Nanobody edits against a bacterial flavodoxin

The starting design is a nanobody (VHH) modelled against bacterial flavodoxin, a small electron carrier. All structures and binding outcomes here come from computation, and none from experiment.

Target sequence: MTKSLVIYFSMTNNTKKVAEMIAQELGADTYRIQAKQPYTSEDLNWHNNNSRANREQEDNNSRPEFAGQLPDLTKYDRILIGHPTWWGIPPRIINTVIEKLDLGEKEVATFSTSGGSTYDQAQKVMNELIGSDVKPGRVLSSKKDVENWLRDIDFK

Starting design: QVQLVESGGGLVQAGGSLRLSCAASRSDVSIAGMGWYRQAPGKQRELVADIFEGDIINYADSVKGRFTIARDNAKNTAYLQMNSLKPEDTAVYYCNAGIVGFPGKQLWGQGTQVTVSS

In silico complex, binder last:
Amino acid sequence: MTKSLVIYFSMTNNTKKVAEMIAQELGADTYRIQAKQPYTSEDLNWHNNNSRANREQEDNNSRPEFAGQLPDLTKYDRILIGHPTWWGIPPRIINTVIEKLDLGEKEVATFSTSGGSTYDQAQKVMNELIGSDVKPGRVLSSKKDVENWLRDIDFK
Amino acid sequence: QVQLVESGGGLVQAGGSLRLSCAASRSDVSIAGMGWYRQAPGKQRELVADIFEGDIINYADSVKGRFTIARDNAKNTAYLQMNSLKPEDTAVYYCNAGIVGFPGKQLWGQGTQVTVSS
């Protein structure tokens, strides 16, 4: 029996909702990433060039810290990583987490929620962080999107 | 170049509703955020509402509960539903947008007048 874990970051619960849909479809566990320093409304002000989120996304080397400990992956065969989209790519906290995960030989898929961006730029970031054998990612919003995506990547 | 085209302004009585639209002129650019500012005569331009990547939505305190921002990504269009309009909402409303790849750079529309009469 294939065991799956959905690791995700979510600020407004949009990504959380999709992560829960995926977990229901796969019988998967979930793990929510928490920023060590919580983001404030001003940190997320996209109109301010100097806001924390804009500065982090501009800096490819930015690695915001997460709170707590990452889960033990040894019992899982598949890892799914979910995130919102900030300027077309994952929040940099996703970079921090992926670099500390022991993904080994597990199957990895990534997904996002977005109101305006395709997954193309996020896919490039994930390929650099994880490798070229990561499954094709997708922007998801509905149960139908989830069902179609899981089928297309042979996870269901 | 990308242009923003606003529509839906006009004259309305207090308590009424209007729906503003803002469309980007090109479908081949990715828009990360869209929003609305307004400027009344003699006042500074202020944020009314915006939506960033479909995840982060902000409203000015003066419009919370009355205005709703939404976005149609297939059309690269943002909508501002304005209900329970007050004379204090009278202003020129400007659409703005941020393009993926250019964080912090904002495009502006030419504005549309909203006038709320008592």
């Amino acid at each position: 029996m294939t065991k799956s874990l959905v690791i995700y970051f979510s600020m407004t619960n949009n990504t959380k909702k999709v992560a829960e849909m995926i977990a229901q479809e796969l019988g998967a566990d979930t793990y929510r990433i928490q920023a060590k320093q919580p983001y404030t409304s001003e940190d997320l002000n996209w109109h301010n060039n100097n806001s924390r989120a804009n500065r982090e996304q501009e800096d490819n080397n930015s690695r915001p810290e997460f709170a707590g400990q990452l889960p033990d992956l040894t019992k899982y065969d598949r890892i799914l990583i979910g995130h919102p989209t900030w300027w077309g790519i994952p929040p940099r906290i996703i970079n921090t987490v992926i670099e500390k995960l022991d993904l080994g030989e597990k199957e990895v898929a990534t997904f996002s929620t977005s109101g305006g961006s395709t997954y193309d730029q996020a896919q490039k970031v994930m390929n650099e962080l994880i490798g070229s054998d990561v499954k094709p990612g997708r922007v998801l919003s509905s149960k139908k999107d989830v069902e179609n995506w899981l089928r297309d990547i042979d996870f269901k | 170049q990308v242009q923003l085209v606003e529509s839906g302004g006009g004259l309305v009585q207090a308590g009424g509703s209007l729906r503003l639209s803002c469309a980007a002129s090109r479908s081949d650019v990715s828009i990360a955020g869209m929003g609305w500012y307004r400027q009344a005569p003699g006042k500074q331009r202020e944020l009314v509402a915006d939506i960033f990547e479909g995840d982060i939505i902000n409203y000015a305190d003066s419009v919370k509960g009355r205005f709703t921002i939404a976005r149609d990504n297939a059309k690269n269009t943002a909508y501002l539903q304005m209900n329970s309009l007050k004379p204090e909402d009278t202003a020129v409303y400007y659409c703005n947008a941020g393009i993926v790849g250019f964080p912090g750079k904002q495009l502006w529309g030419q504005g549309t007048q909203v006038t709320v009469s008592s």

Numbering runs sequentially along each chain, without an antibody scheme. The binder sits mainly over target loops bearing Trp46, His47, Trp86 and Trp87. In its CDR2, Phe52 lies against those tryptophans, Glu53 hydrogen-bonds to the target's Trp87, Gly88, Ser114, Gly115 and Ser117, and residues 54 to 56 reach the target's Thr12, Asn14 and Leu44. Binder Tyr37, Asp50, Asn96 and Gln106 hydrogen-bond to target His47, while binder Ala32, Val100 and Pro103 rest against target Trp87. Every edit is in the binder, and each step is compared with the working design, the best so far.

Step 1. With p.Phe52Ile + p.Ile99Leu introduced, predicted affinity for the target falls sharply. Binder Phe52 had nestled among the target's Trp46, Trp86 and Trp87, whereas Ile99 in CDR3 only grazed Trp87. The variant cannot be placed reliably, so its contacts are unknown. The lost ring is the likelier cause, though this step cannot separate the edits.

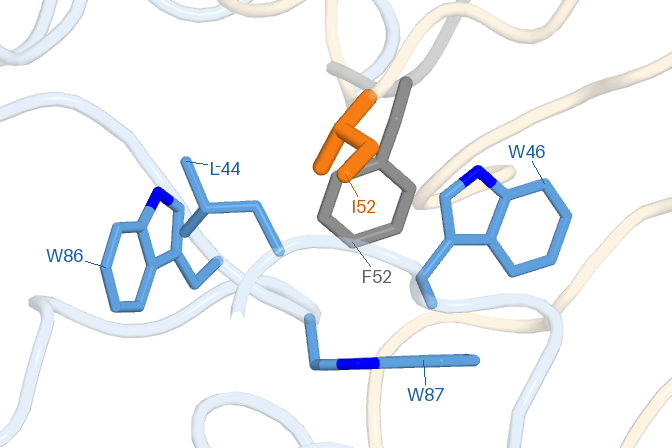
p.Phe52Ile, with the old side chain in gray, the new one in orange and target Leu44, Trp46, Trp86 and Trp87 in blue. Dashes in these pictures mark polar contacts in a single prediction; the text follows the consensus of the predictions, so the two can differ.

Step 2. All told, the p.Phe52Ile variant is predicted to bind much more weakly. Again no dependable pose emerges, so this edit is enough by itself. Isoleucine keeps the hydrophobic character but lacks the flat ring, which suggests that the target's tryptophan cluster needs a broad aromatic partner.

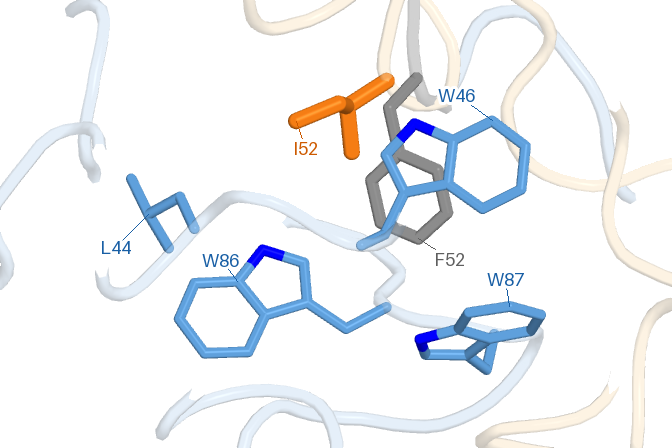
p.Phe52Ile beside target Trp46, Trp86 and Trp87.

Step 3. p.Ala32Asp weakens predicted binding. In CDR1, the aspartate keeps alanine's contact with target Trp87 and adds a hydrogen bond to its backbone, but binder Glu53 loses its bonds to the backbone of target Trp87 and Gly88. A larger, charged side chain here probably crowds or repels the glutamate.

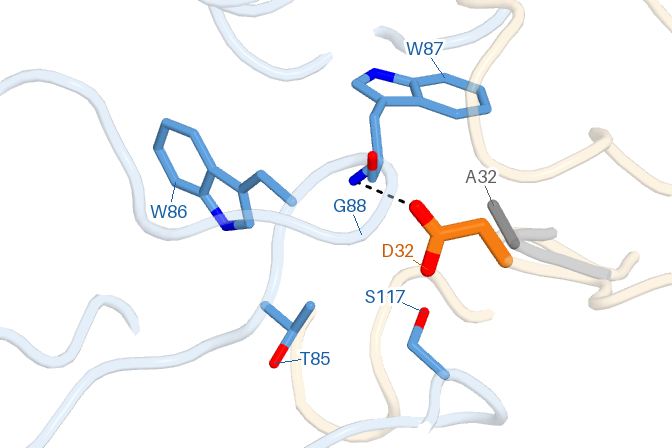
p.Ala32Asp near target Trp86, Trp87 and Gly88.

Step 4. Looking at p.Asp50Ile + p.Val100His, the computed binding verdict is unfavorable. Isoleucine touches target His47 but cannot make Asp50's hydrogen bonds to that residue and to Trp46. In CDR3, His100 keeps valine's contact with target Trp87 and adds bonds to Ser117 and the Gly88 backbone. Binder Gly54 also loses its bond to target Asn14. The gains apparently fail to cover the losses, though neither edit is isolated.

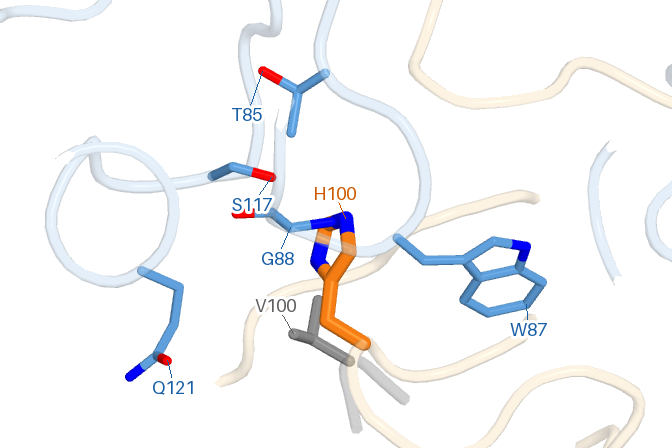
p.Val100His near target Trp87, Gly88 and Ser117.

Step 5. Swapping in p.Glu53Pro + p.Gly104Asn is expected to leave a far weaker binder. No trustworthy pose is found. Proline has neither the carboxylate nor the backbone NH of Glu53, so it is ill equipped to bond with the target loops around Trp87 and Ser114. Binder Gly104 only skimmed target Trp46, Asn49 and Trp87, but losing its flexibility may also count.

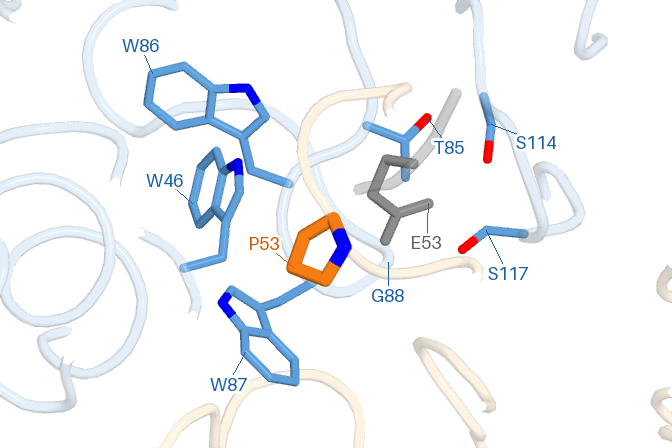
p.Glu53Pro among target Thr85, Trp87, Gly88, Ser114 and Ser117.

Step 6. With p.Gly98Gln introduced, modelled affinity drops. The CDR3 glycine hardly reached target Trp46 and Trp87. Glutamine does settle against Trp46, but binder Gln106 loses its backbone-directed bond and its packing at target His47. A polar amide may be poor compensation in such aromatic surroundings.

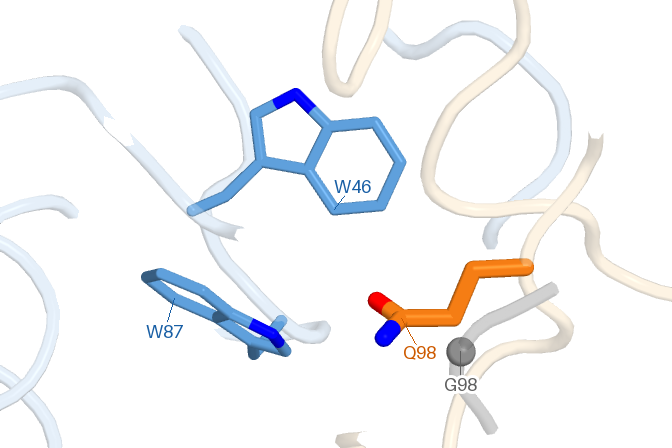
p.Gly98Gln beside target Trp46 and Trp87.

Step 7. All told, the p.Phe52Val + p.Gly104Gln variant is predicted to bind far more weakly. Its placement is too uncertain to read contacts. Valine offers the target's tryptophans even less surface than isoleucine does, which could explain the result without any contribution from the marginal binder position 104.

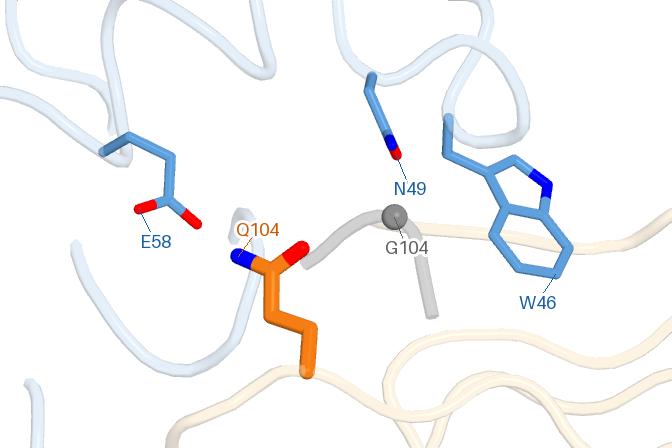
p.Gly104Gln, laid onto the earlier design's pose, near target Trp46, Asn49 and Glu58.

Step 8. p.Asp50Asn weakens computed binding. Asparagine still touches target Trp46 and bonds to His47, but the bond to Trp46 goes. Binder Glu53 and Asp55 also lose bonds to target Gly88 and Thr12, respectively, while binder Asn73 gains contact with target Gly116. Since the shape scarcely changes, the carboxylate itself appears useful. The starting design remains the working design.

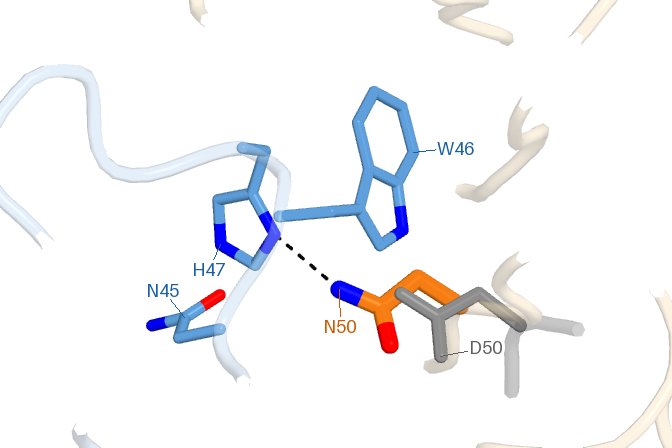
p.Asp50Asn beside target Asn45, Trp46 and His47.

Step 9. Looking at p.Glu53Tyr + p.Ile99Asp, the predicted verdict is strongly unfavorable. The variant finds no convincing pose. A bulky tyrosine probably cannot reproduce Glu53's bonds to the target's serines and backbone. The new charge at binder position 99, on the edge of target Trp87, may contribute too.

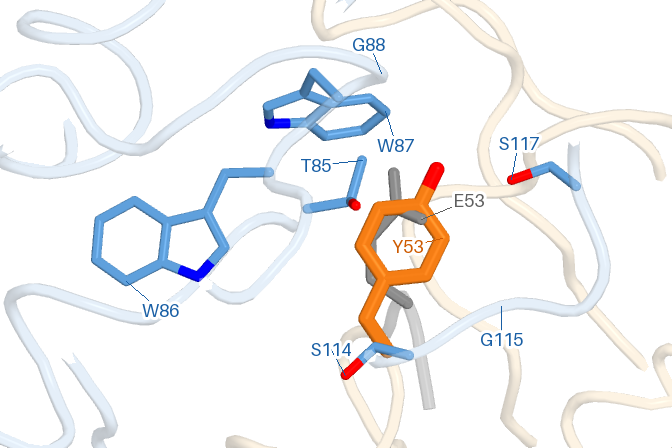
p.Glu53Tyr among target Trp87, Gly88, Ser114, Gly115 and Ser117.

Step 10. Swapping in p.Lys105Arg is expected to leave a roughly equally good binder. Both side chains are long and positive, and both only brush target Asn49 from CDR3. Binder Gly54 loses its bond to target Asn14 at no evident cost. The edit is not carried forward.

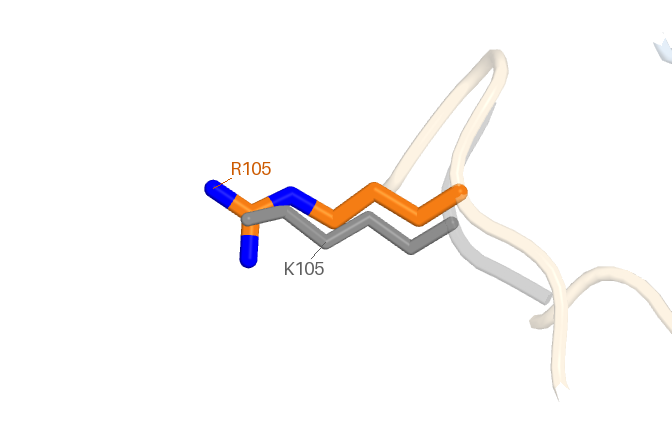
p.Lys105Arg, with no target residue close enough to draw.

Step 11. With p.Ile56Phe + p.Asn96Ile introduced, predicted affinity rises. Phe56 keeps isoleucine's contact with target Leu44 and extends to Met11 and Thr12. Ile96 trades asparagine's hydrogen bond to target His47 for nonpolar contact with Trp46 and His47. Binder Leu47 and Asp50 also close in on His47, and binder Pro103 reaches target Gln57, although binder Gly54 and Asp55 give up some contacts with target Asn14 and Thr12. Greater hydrophobic burial plausibly explains the gain, and the pair enters the working design together.

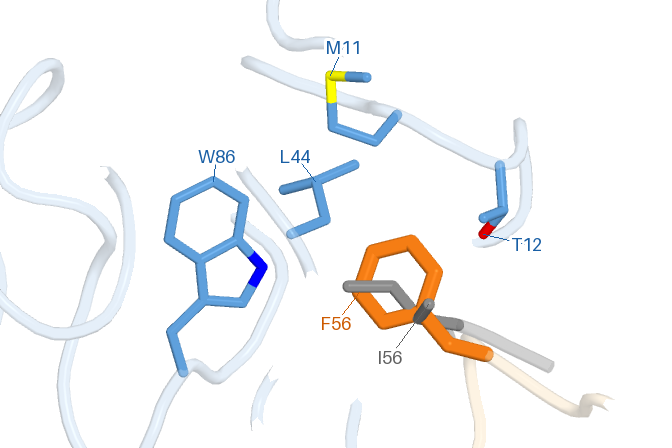
p.Ile56Phe near target Met11, Thr12, Leu44 and Trp86.

Step 12. All told, the p.Gly98Phe + p.Gly101Leu variant is predicted to bind more strongly. Both CDR3 glycines had been barely in contact. Phe98 now lies against target His47 and Trp87, where a ring seems better suited than the earlier glutamine. Leu101 touches target Gln121 and forms a backbone-to-backbone bond with Trp87. Binder Phe56 shifts from target Met11 to Trp46, and binder Asp50 lets go of Trp46, so that bond is evidently dispensable here. Both edits are kept, with their separate shares unknown.

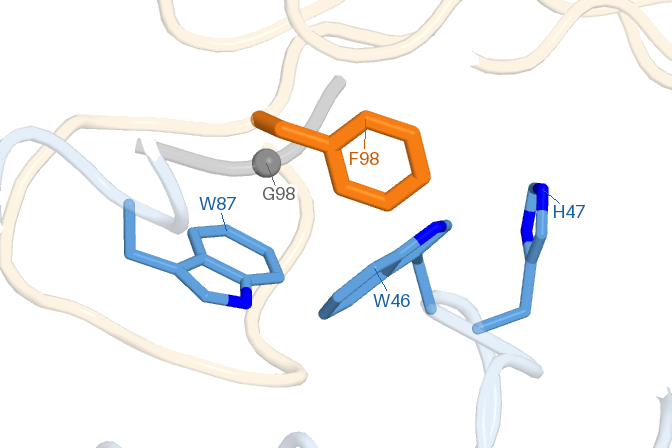
p.Gly98Phe beside target Trp46, His47 and Trp87.

Step 13. p.Phe52Val + p.Asp55Thr greatly weakens predicted binding. Valine reaches only target Trp46, leaving Trp86 and Trp87 without the ring. Thr55 touches target Asn14 but lacks the bonds to Thr12 and Asn14 that Asp55 makes in the working design. Binder Ala32, Glu53 and Phe98 pick up contact with Trp46 as Phe56 loses it. The result fits the earlier losses of Phe52, though threonine may add to it.

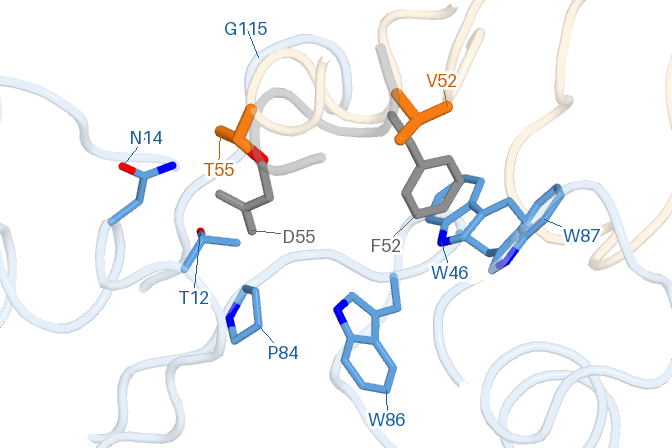
p.Phe52Val + p.Asp55Thr near target Thr12, Asn14, Trp46, Trp86 and Trp87.

Step 14. Looking at p.Ala32Leu + p.Leu101Val, the modelled verdict is heavily unfavorable. No reliable pose remains. Leucine may overfill the space that binder Ala32 occupies beside target Trp87, echoing the aspartate result. The shorter, branched valine could also disturb Leu101's contacts with target Trp87 and Gln121.

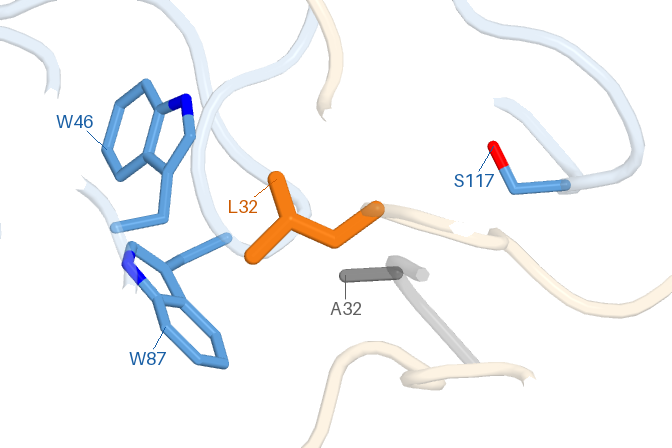
p.Ala32Leu near target Trp46, Trp87 and Ser117.

Step 15. Swapping in p.Glu53Thr is expected to leave a much weaker binder. This single edit is enough to make the pose uncertain. Threonine can form hydrogen bonds, but it is neutral and probably too short to span the target's Trp87–Gly88 backbone, Ser114 and Ser117.

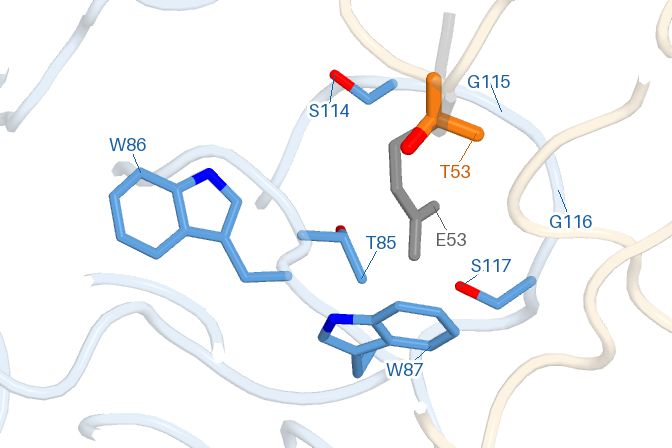
p.Glu53Thr among target Thr85, Trp87, Ser114 and Ser117.

Step 16. With p.Glu53Ser introduced, computed affinity falls steeply. Serine bonds to the backbone of target Thr85 and, through its own backbone, to Ser114. Glutamate's links to target Trp87, Gly88, Gly115 and Ser117 are gone. Polarity alone seems insufficient without glutamate's reach and charge.

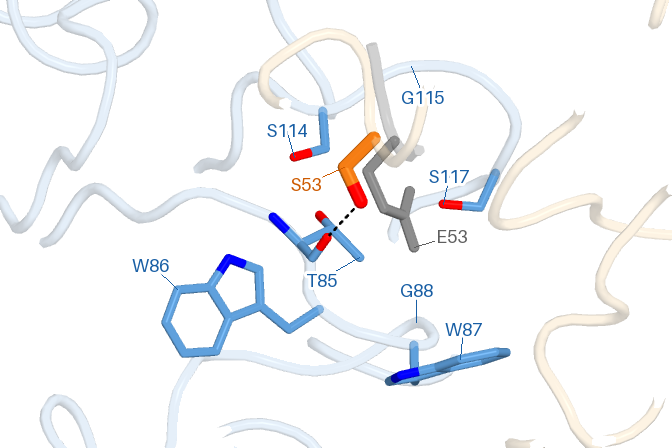
p.Glu53Ser among target Thr85, Trp87, Gly88, Ser114 and Ser117.

Step 17. All told, the p.Phe102Arg variant is predicted to bind more strongly. Old and new CDR3 side chains alike make only glancing contact with target Trp87, so the contacts do not explain the gain. The edit joins the working design.

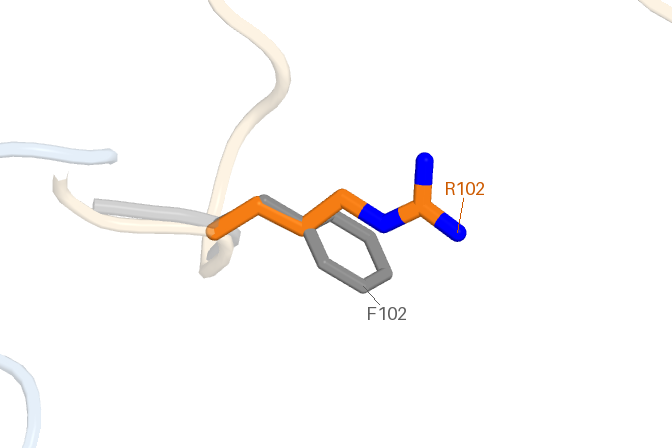
p.Phe102Arg, with no target residue near enough to be shown.

Step 18. p.Leu101Phe + p.Gln106Thr substantially weakens predicted binding. Phe101 keeps the contacts that leucine now makes with target Ile89 and Gln121 but loses the backbone bond to Trp87. Thr106 no longer reaches the backbone of target His47. Binder Phe52, Val100 and Pro103 lose contact with target Trp86, Gly88 and Asn54, respectively, while binder Gly104 gains a bond to target Asn49. CDR3 appears to be reseated, and either edit could be responsible.

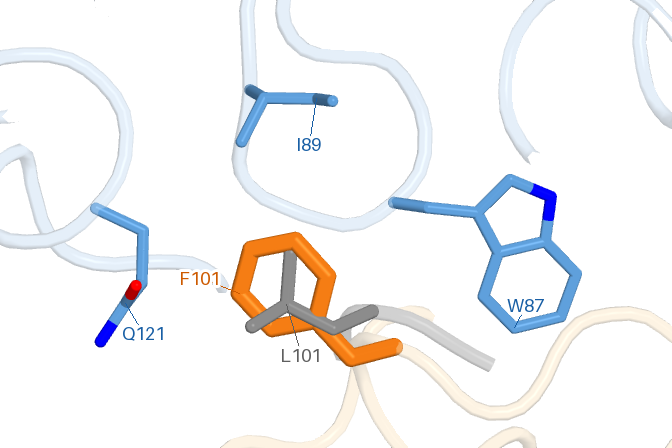
p.Leu101Phe beside target Trp87, Ile89 and Gln121.

The best design overall is the one from step 17, carrying p.Ile56Phe + p.Asn96Ile + p.Gly98Phe + p.Gly101Leu + p.Phe102Arg. Its modelled interface is confident, and it is predicted to bind far better than the start.

Final design: QVQLVESGGGLVQAGGSLRLSCAASRSDVSIAGMGWYRQAPGKQRELVADIFEGDFINYADSVKGRFTIARDNAKNTAYLQMNSLKPEDTAVYYCIAFIVLRPGKQLWGQGTQVTVSS

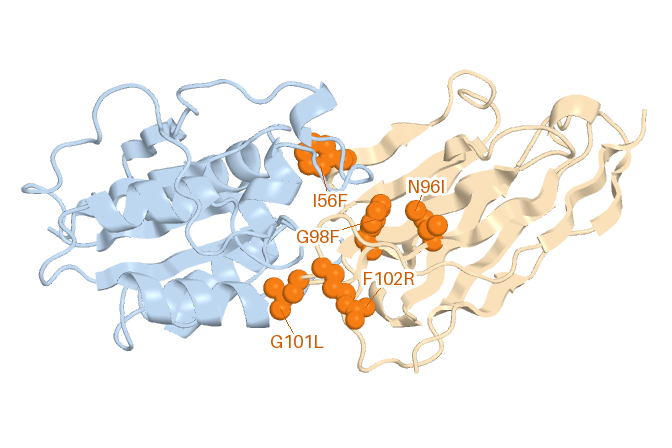
The whole final complex, with the target in pale blue, the binder in pale orange and the side chains that differ from the start as orange spheres.

For this target, the predictions favor a binder anchored by an aromatic ring at position 52, among target Trp46, Trp86 and Trp87, and by glutamate at 53, bridging the target loops around Trp87 and Ser114. They prefer a small alanine at binder position 32 and aspartate at 50, facing target His47. Binder Asp55 and Gln106 supply further hydrogen bonds, though neither is tested alone.

Around that core, they favor added hydrophobic surface on the binder: Phe56 near target Leu44 with Ile96, and Phe98 against target His47 and Trp87 with Leu101 near target Ile89 and Gln121. These are supported only as pairs, and Ile96 shows no steady target contact in the final model. Binder Arg102 is favored for reasons unknown, while 105 accepts lysine or arginine. The changes to avoid in the binder are aliphatic residues at 52, replacement of Glu53, bulk or charge at 32, loss of charge at 50 and glutamine at 98.